Biochemist: This site on a HEAT repeat domain-containing protein mixes hydrophobic side chains with many acidic ones, mostly on helices. How does a nanobody cover the greasy parts while giving the carboxylates partners?

The target is: MRISRQQKLWTAWGGCALLIAMLAIAYFSGHIQFMNPANALRSQAEPDRFDGLIYIANKGTEGRRWQYLVIQTLSNDPSPDIREMAVITLRELGKDAESMKCLRKCLATEKEAIVKEAIKDLLWQWQP

The starting nanobody is: EVQLLESGGGLVQAGDSLRLSCAASGRTYKFAVMGWFRQAPGKEREFVAAINIIGDSTYYADSVKGRFTISRDNAKNTVYLQMNSLKPEDTAIYYCAASYLYKPDRVNPESFYQYWGQGTQVTVSS

Predicted complex (target, then binder):
């Protein structure tokens, strides 16, 4: 009986420890997923999309792996605030031919002054 | 459209104090970092101070440490620069700057900041 009670306590503690570890893994996996800029940029919530762009921008040149998403956002996002942040993010990724191509194309069709000025400023900065 | 509006500049004498304010408007999201730069006649613009949005991390140029204090009021989207023990060499146009980026080791370069005010003149006479 004492060994059985001791085994039950160890089993309960082991179960609790495993559950806590699994919850921690799920929490960190959720945090890793939440910090995944692809998921953030697909969100219907504008603040999430903004945070995704900020995450990418803070990576600097390492954020170039998400350049295609930033370009898509600049081209398609309904929010001029998000499109402006996409331009800022492209600047932090560094001068690049694909980014310059997108900036010139988007400038031609962009209607919001705040976004147009951001595009013009970056294209000017990236001149030889 | 984001606008940064500086105020509080003026003409003072050496040893005096001034408080500069920078109010941000036209944005629904708060900046991560706000800061101050200054440009004296004939010189390049230089970093003065910066603060992050939580108000716990502040950064100062060596030339102003102990004399200048940066602070914030996040409810008003405003930062302040308290300038004490002013010297003639503090004479400059002071510019407010703002960034959505949070890179604590890189707040000194002008390239870190995406938005700039038009500047306010501070003149310190002997």
């Amino acid at each position: 009986m004492r060994i059985s009670r001791q085994q039950k306590l160890w089993t309960a503690w082991g179960g609790c420890a495993l559950l806590i570890a699994m919850l921690a893994i799920a929490y960190f996996s959720g945090h890793i997923q939440f910090m995944n800029p692809a998921n953030a940029l697909r969100s219907q919530a504008e603040p999430d999309r903004f945070d995704g762009l900020i995450y990418i921008a803070n990576k600097g040149t390492e954020g170039r792996r998400w350049q295609y998403l930033v370009i898509q956002t600049l081209s398609n996002d309904p929010s001029p605030d998000i499109r402006e942040m996409a331009v800022i993010t492209l600047r932090e990724l560094g001068k690049d031919a694909e980014s310059m191509k997108c900036l010139r194309k988007c400038l031609a069709t962009e209607k919001e002054a705040i976004v147009k000025e951001a595009i013009k400023d970056l294209l000017w900065q990236w001149q030889p | 459209e984001v606008q940064l509006l500086e105020s509080g500049g003026g003409l003072v004498q050496a040893g005096d104090s001034l408080r500069l304010s920078c109010a941000a408007s036209g944005r629904t999201y708060k900046f991560a970092v706000m800061g101050w730069f200054r440009q004296a006649p004939g010189k390049e613009r230089e970093f003065v101070a910066a603060i992050n949005i939580i108000g716990d991390s502040t950064y100062y140029a060596d030339s102003v440490k102990g004399r200048f204090t940066i602070s914030r009021d996040n409810a008003k989207n405003t930062v302040y620069l308290q300038m004490n023990s002013l010297k003639p060499e503090d004479t400059a146009i002071y510019y407010c700057a703002a960034s959505y980026l949070y890179k604590p080791d890189r707040v000194n370069p002008e390239s870190f900041y995406q938005y700039w005010g038009q500047g306010t003149q501070v003149t310190v006479s002997s």

Structural biologist: The structures and binding outcomes here all come from a predictive model, and none is measured. The nanobody starts by engaging through CDR1 and CDR3, and residues are numbered sequentially along each chain. Each round mutates the parent sequence, meaning the best nanobody so far.

Biochemist: Does Y100R, in CDR3, weaken binding?

Structural biologist: Yes, it is predicted to. Tyr100 rests against the target's Phe50, Ile54 and Met85, whereas the arginine variant has no reliable placement. A charged group probably suits that hydrophobic patch poorly, and tyrosine stays.

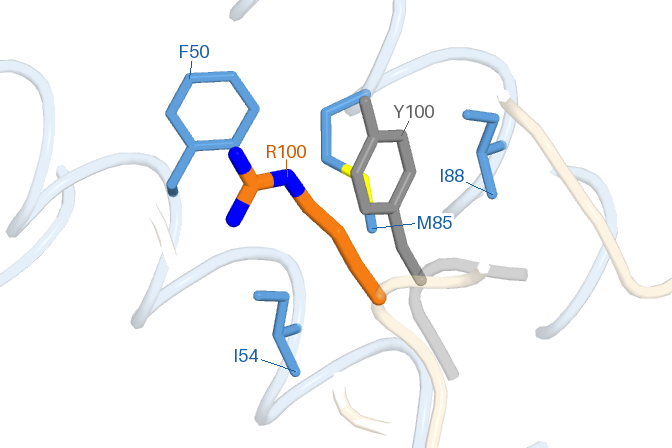
Y100R near target Phe50, Ile54, Met85 and Ile88, with the old side chain gray, the new one orange and target residues blue. Each close-up shows one of several predicted models, with close polar atoms joined by dashes; a bond that most other predictions lack is treated as absent in the text.

Biochemist: Which binds more tightly, Y102N or the parent sequence?

Structural biologist: The variant, by prediction, so it becomes the parent. Both residues hydrogen-bond to target Asn58 through their backbone, which leaves the gain unexplained locally. The nanobody shifts, bringing its Arg27 and Lys30 against target Phe50, while its Tyr29 leaves target Glu46 and Phe50.

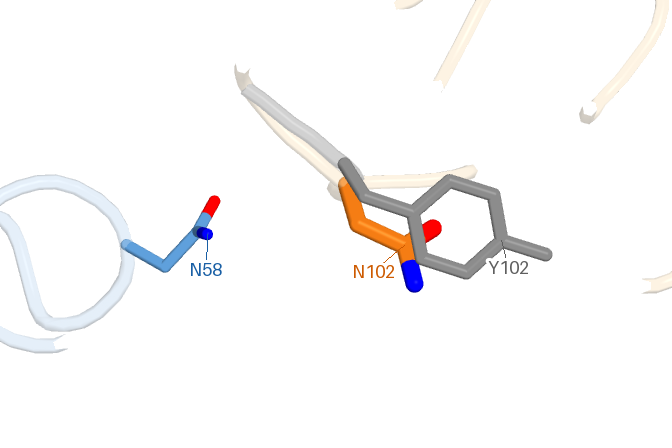
Y102N beside target Asn58.

Biochemist: Should L101F count as a gain-of-binding mutation?

Structural biologist: No, predicted binding falls sharply. Leu101 lies against target Ala57 and Glu92, and with phenylalanine no convincing complex emerges. The rigid ring may be too bulky there, so leucine remains.

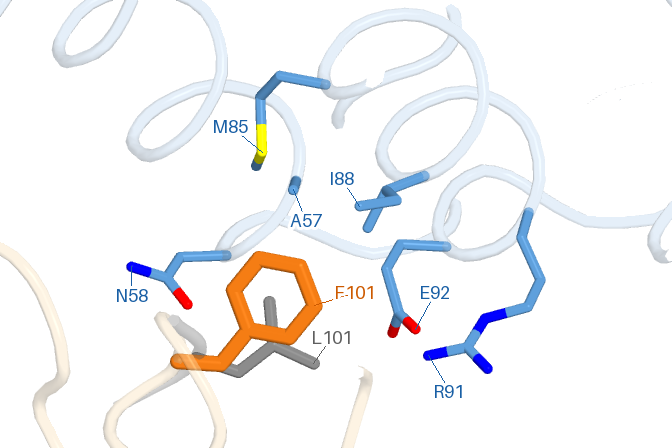
L101F among target Ala57, Asn58, Met85, Ile88, Arg91 and Glu92.

Biochemist: Does K103R weaken binding?

Structural biologist: No, modelled binding looks unaffected. Either cation contacts target Asn58 and forms a salt bridge with target Glu92, consistent with an even exchange. In CDR1, Tyr29 regains contacts as Arg27 and Lys30 lose some. The parent sequence is unchanged.

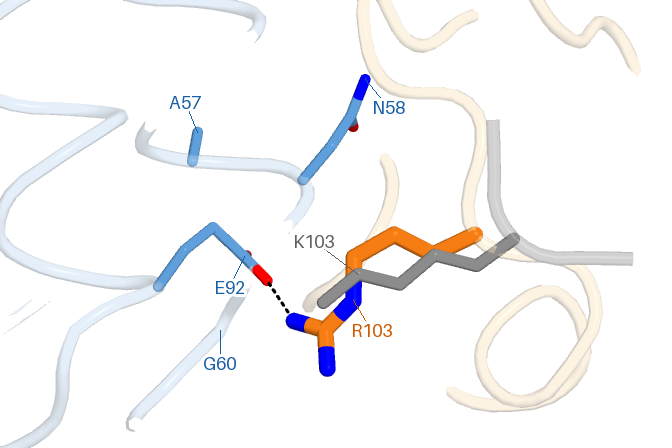
K103R with target Ala57, Asn58, Gly60 and Glu92.

Biochemist: Between Y100I and the parent, which holds the target better?

Structural biologist: The parent, by a wide predicted margin. Isoleucine is hydrophobic, yet the variant finds no dependable binding position. Its shorter, branched side chain probably cannot span target Phe50, Ile54 and Met85 as the tyrosine ring does.

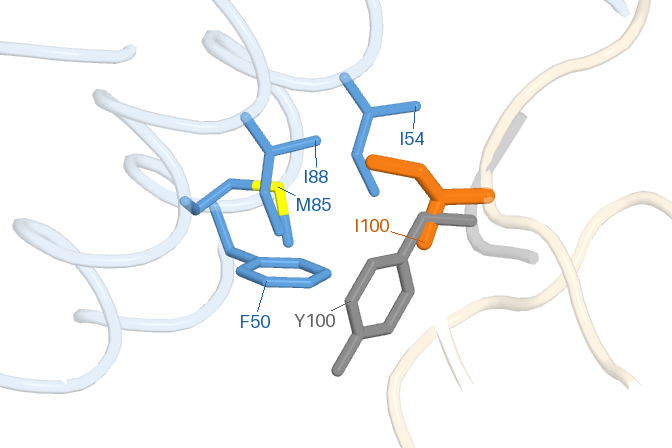
Y100I facing target Phe50, Ile54, Met85 and Ile88.

Biochemist: Is the double mutation F112L/Q114R a gain?

Structural biologist: No, it is predicted to lose binding and is dropped. Phe112 has no persistent target contact, and Leu112 only grazes target Arg91 and Glu92. Arg114 keeps glutamine's contact with target Ile88, adding Ala118 and a salt bridge to Asp121. The nanobody also shifts, and its Lys30 loses a salt bridge to target Asp51. This round alone cannot assign the loss to either mutation.

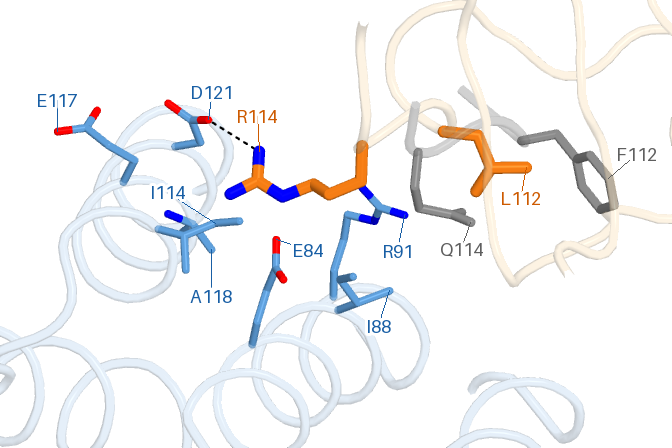
F112L/Q114R with target residues including Glu84, Ile88, Arg91, Ala118 and Asp121.

Biochemist: In CDR1, does K30F cost affinity?

Structural biologist: Yes, computed affinity drops, so lysine stays. Lys30 touches target Phe50 and Ile54 and pairs with Asp51. In a shifted complex, phenylalanine meets Ile54 and Asp51 but cannot form the salt bridge. Putting a nonpolar ring beside that carboxylate may be the cost.

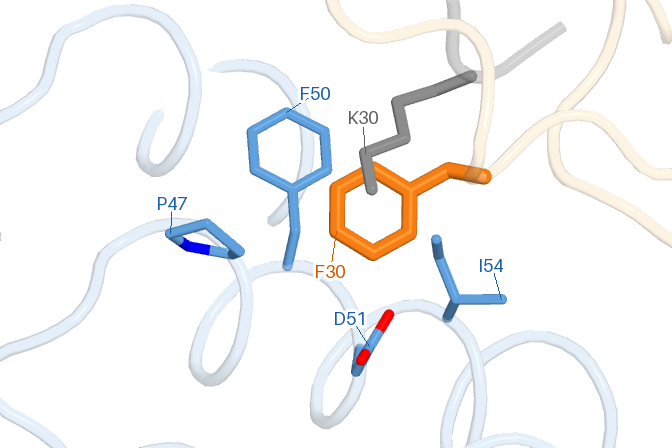
K30F near target Pro47, Phe50, Asp51 and Ile54.

Biochemist: Compare R27D with the parent sequence: which binds more tightly?

Structural biologist: The parent is expected to. Arg27 lies against target Phe50 and forms a salt bridge with target Asp81, while Asp27 makes no lasting contact. Reversing the charge removes an attraction and plausibly adds repulsion from this acidic surface.

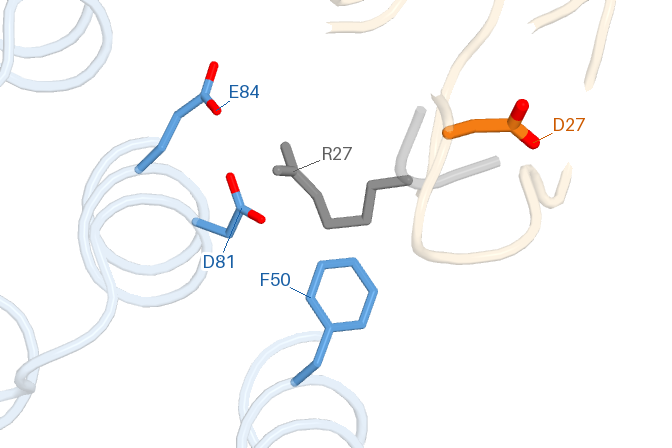
R27D with target Phe50, Asp81 and Glu84.

Biochemist: Does L101I qualify as a gain of binding?

Structural biologist: No, the prediction is neutral, and the parent stands. Isoleucine keeps leucine's contact with target Glu92 but loses Ala57. Meanwhile the nanobody's Tyr29 gains contacts and its Arg27 and Lys30 give some up. An aliphatic residue of the same size seems tolerable here.

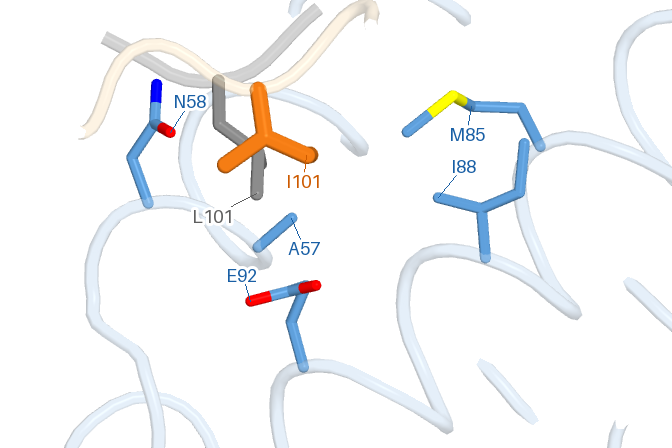
L101I among target Ala57, Asn58, Met85, Ile88 and Glu92.

Biochemist: Is binding weaker with Y115W?

Structural biologist: Yes, much weaker in the model, so tyrosine is retained. Tyr115 only brushes target Glu84 and Ile88, yet the tryptophan variant cannot be placed with confidence. The larger ring may not fit, though such light contacts do not explain so large a loss.

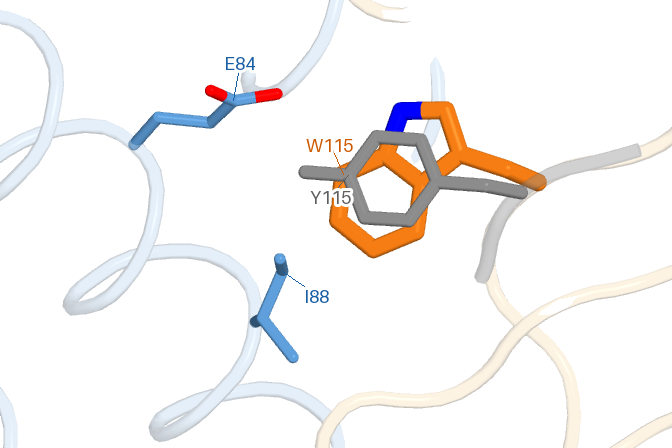
Y115W beside target Glu84 and Ile88.

Biochemist: Which is the tighter binder, K30H or the parent?

Structural biologist: The parent is predicted to be far tighter, and the variant has no trustworthy bound arrangement. Histidine is shorter and mostly uncharged, so it probably cannot reproduce lysine's salt bridge to target Asp51, a limitation it shares with phenylalanine.

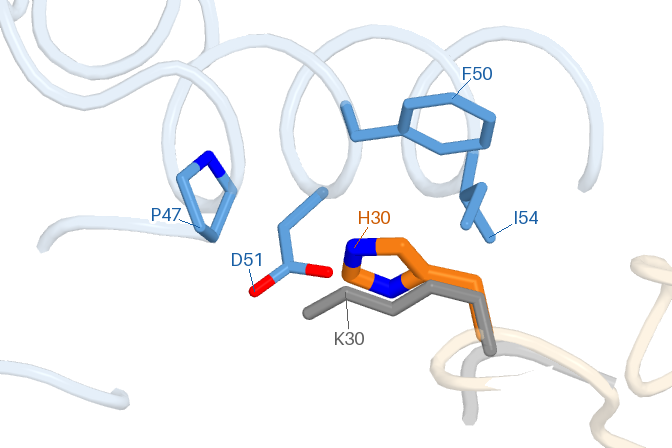
K30H near target Pro47, Phe50, Asp51 and Ile54.

Biochemist: Should Y100S be considered a gain-of-binding variant?

Structural biologist: No, it suffers a large predicted loss, with no well-defined complex, and is set aside. Serine keeps a hydroxyl but lacks the ring that covers target Phe50, Ile54 and Met85. Together with arginine and isoleucine, it suggests that this patch needs a broad aromatic surface.

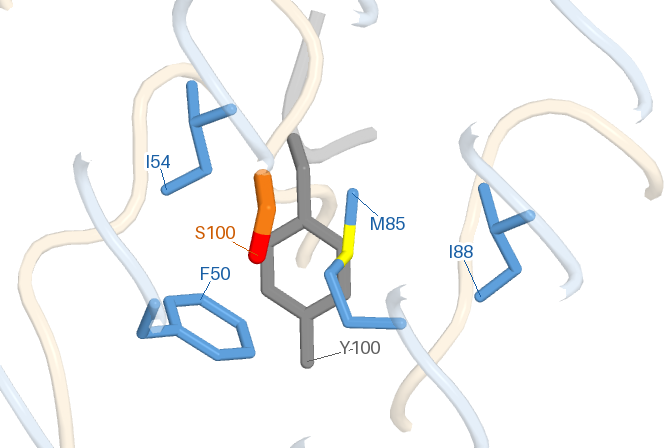
Y100S facing target Phe50, Ile54, Met85 and Ile88.

Biochemist: Does L101V/K103R weaken binding?

Structural biologist: No, it strengthens predicted binding, and both mutations enter the parent sequence. Val101 keeps leucine's contacts with target Ala57 and Glu92. Arg103 retains lysine's contact with target Asn58 and its salt bridge to Glu92, and now also reaches Gly60 and hydrogen-bonds to the Glu92 backbone. In CDR1, Tyr29 returns to target Glu46 and Phe50, while Arg27 leaves target Phe50 and Asp81.

K103R alone looks neutral, so valine appears to matter, perhaps by letting the loop settle differently. Whether it would help without the arginine is unknown.

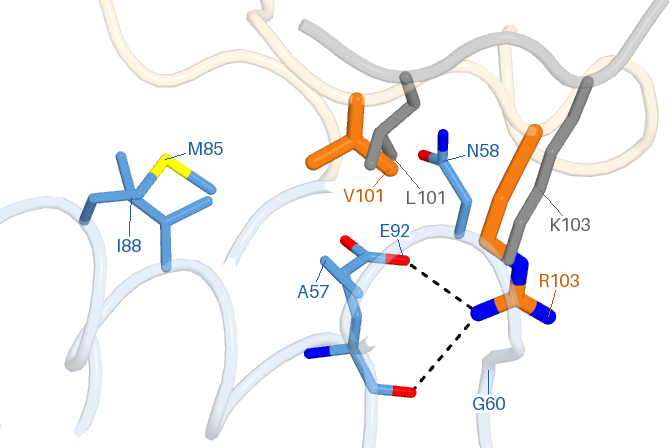
L101V/K103R with target Ala57, Asn58, Gly60, Met85, Ile88 and Glu92.

Biochemist: Set S111H against this new parent: which binds better?

Structural biologist: The parent does in the prediction, so serine stays. Histidine preserves the backbone hydrogen bond to target Arg91 and adds packing and a hydrogen bond with target Gln125. However, the nanobody's Arg103 loses its hold on target Gly60 and the Glu92 backbone, which may outweigh the additions.

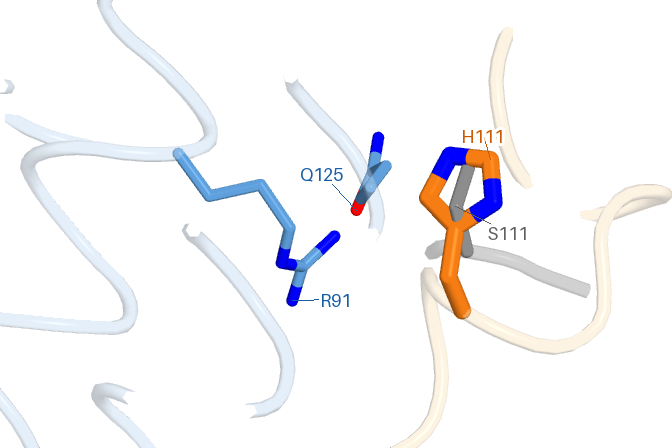
S111H beside target Arg91 and Gln125.

Biochemist: Is Q114R on its own a gain?

Structural biologist: Yes, it gains computed binding and is carried forward. Gln114 simply leans on target Ile88. Arginine keeps that contact, reaches target Ala118 and forms salt bridges with Glu84 and Asp121. Its long chain and charged tip seem well matched to a hydrophobic spot flanked by acids. The nanobody's Arg27 also pairs with target Asp81 and Glu84.

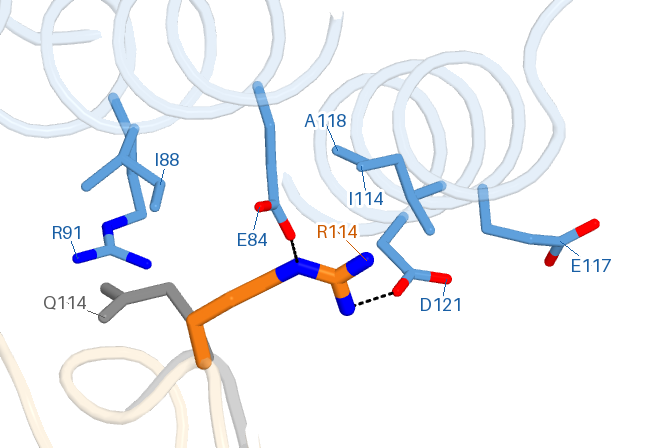
Q114R with target residues including Glu84, Ile88, Ala118 and Asp121.

Biochemist: Does adding F112L now weaken binding?

Structural biologist: Yes, predicted binding is far weaker, and phenylalanine is kept. In this parent, the Phe112 backbone hydrogen-bonds to target Arg91, which leucine scarcely reaches. Elsewhere in CDR3, Val101 loses target Ala57, Arg103 loses target Gly60, and Arg114 loses its salt bridge to target Asp121. The ring may support the loop's shape, which would also fit the loss with F112L/Q114R.

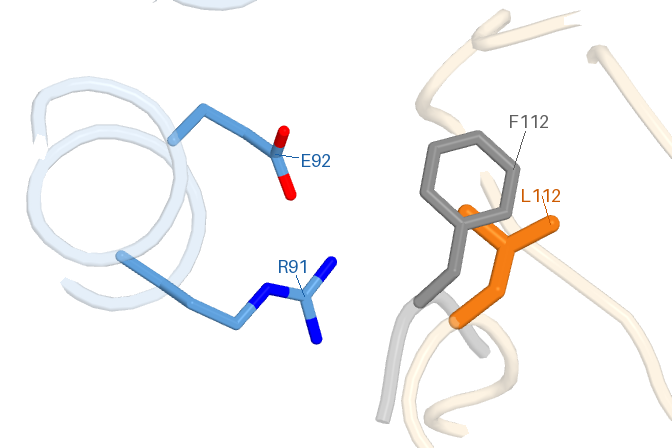
F112L near target Arg91 and Glu92.

Biochemist: Which design comes out best overall?

Structural biologist: The one carrying L101V/Y102N/K103R/Q114R. It is predicted to bind far better than the starting nanobody, with moderate confidence in the modelled interface.

Its sequence is: EVQLLESGGGLVQAGDSLRLSCAASGRTYKFAVMGWFRQAPGKEREFVAAINIIGDSTYYADSVKGRFTISRDNAKNTVYLQMNSLKPEDTAIYYCAASYVNRPDRVNPESFYRYWGQGTQVTVSS

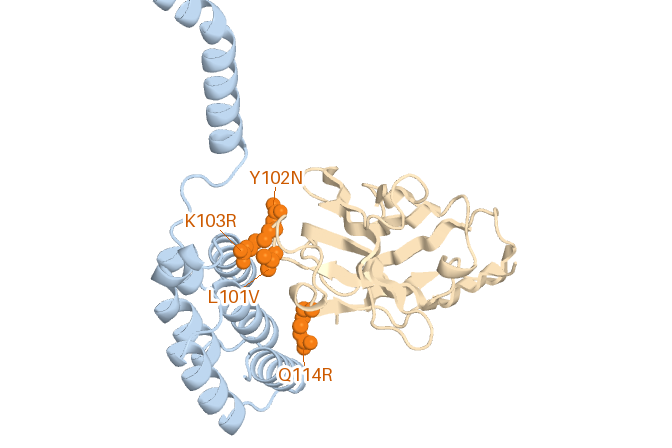
The whole final complex, with the target pale blue, the nanobody pale orange and side chains that differ from the start as orange spheres.

Biochemist: So what does this target want from a binder?

Structural biologist: The predictions favor an aromatic anchor with positive charges around it. Tyr100 covers target Phe50 and Met85, and the nanobody's Tyr29 adds another ring against Phe50. Arginines at 27, 103 and 114 meet the target's Asp81, Glu84, Glu92 and Asp121. Position 101 suits a modest aliphatic residue, with valine favored alongside Arg103, and asparagine is preferred to tyrosine at 102.

They also favor keeping the nanobody's Lys30, Ser111, Phe112 and Tyr115, even where their side chains touch little of the target. They disfavor removing the ring at 100, losing the positive charge at 27 or 30, and putting larger side chains at 101, 111 or 115. An added contact appears worthwhile only when the rest of CDR3 keeps its grip.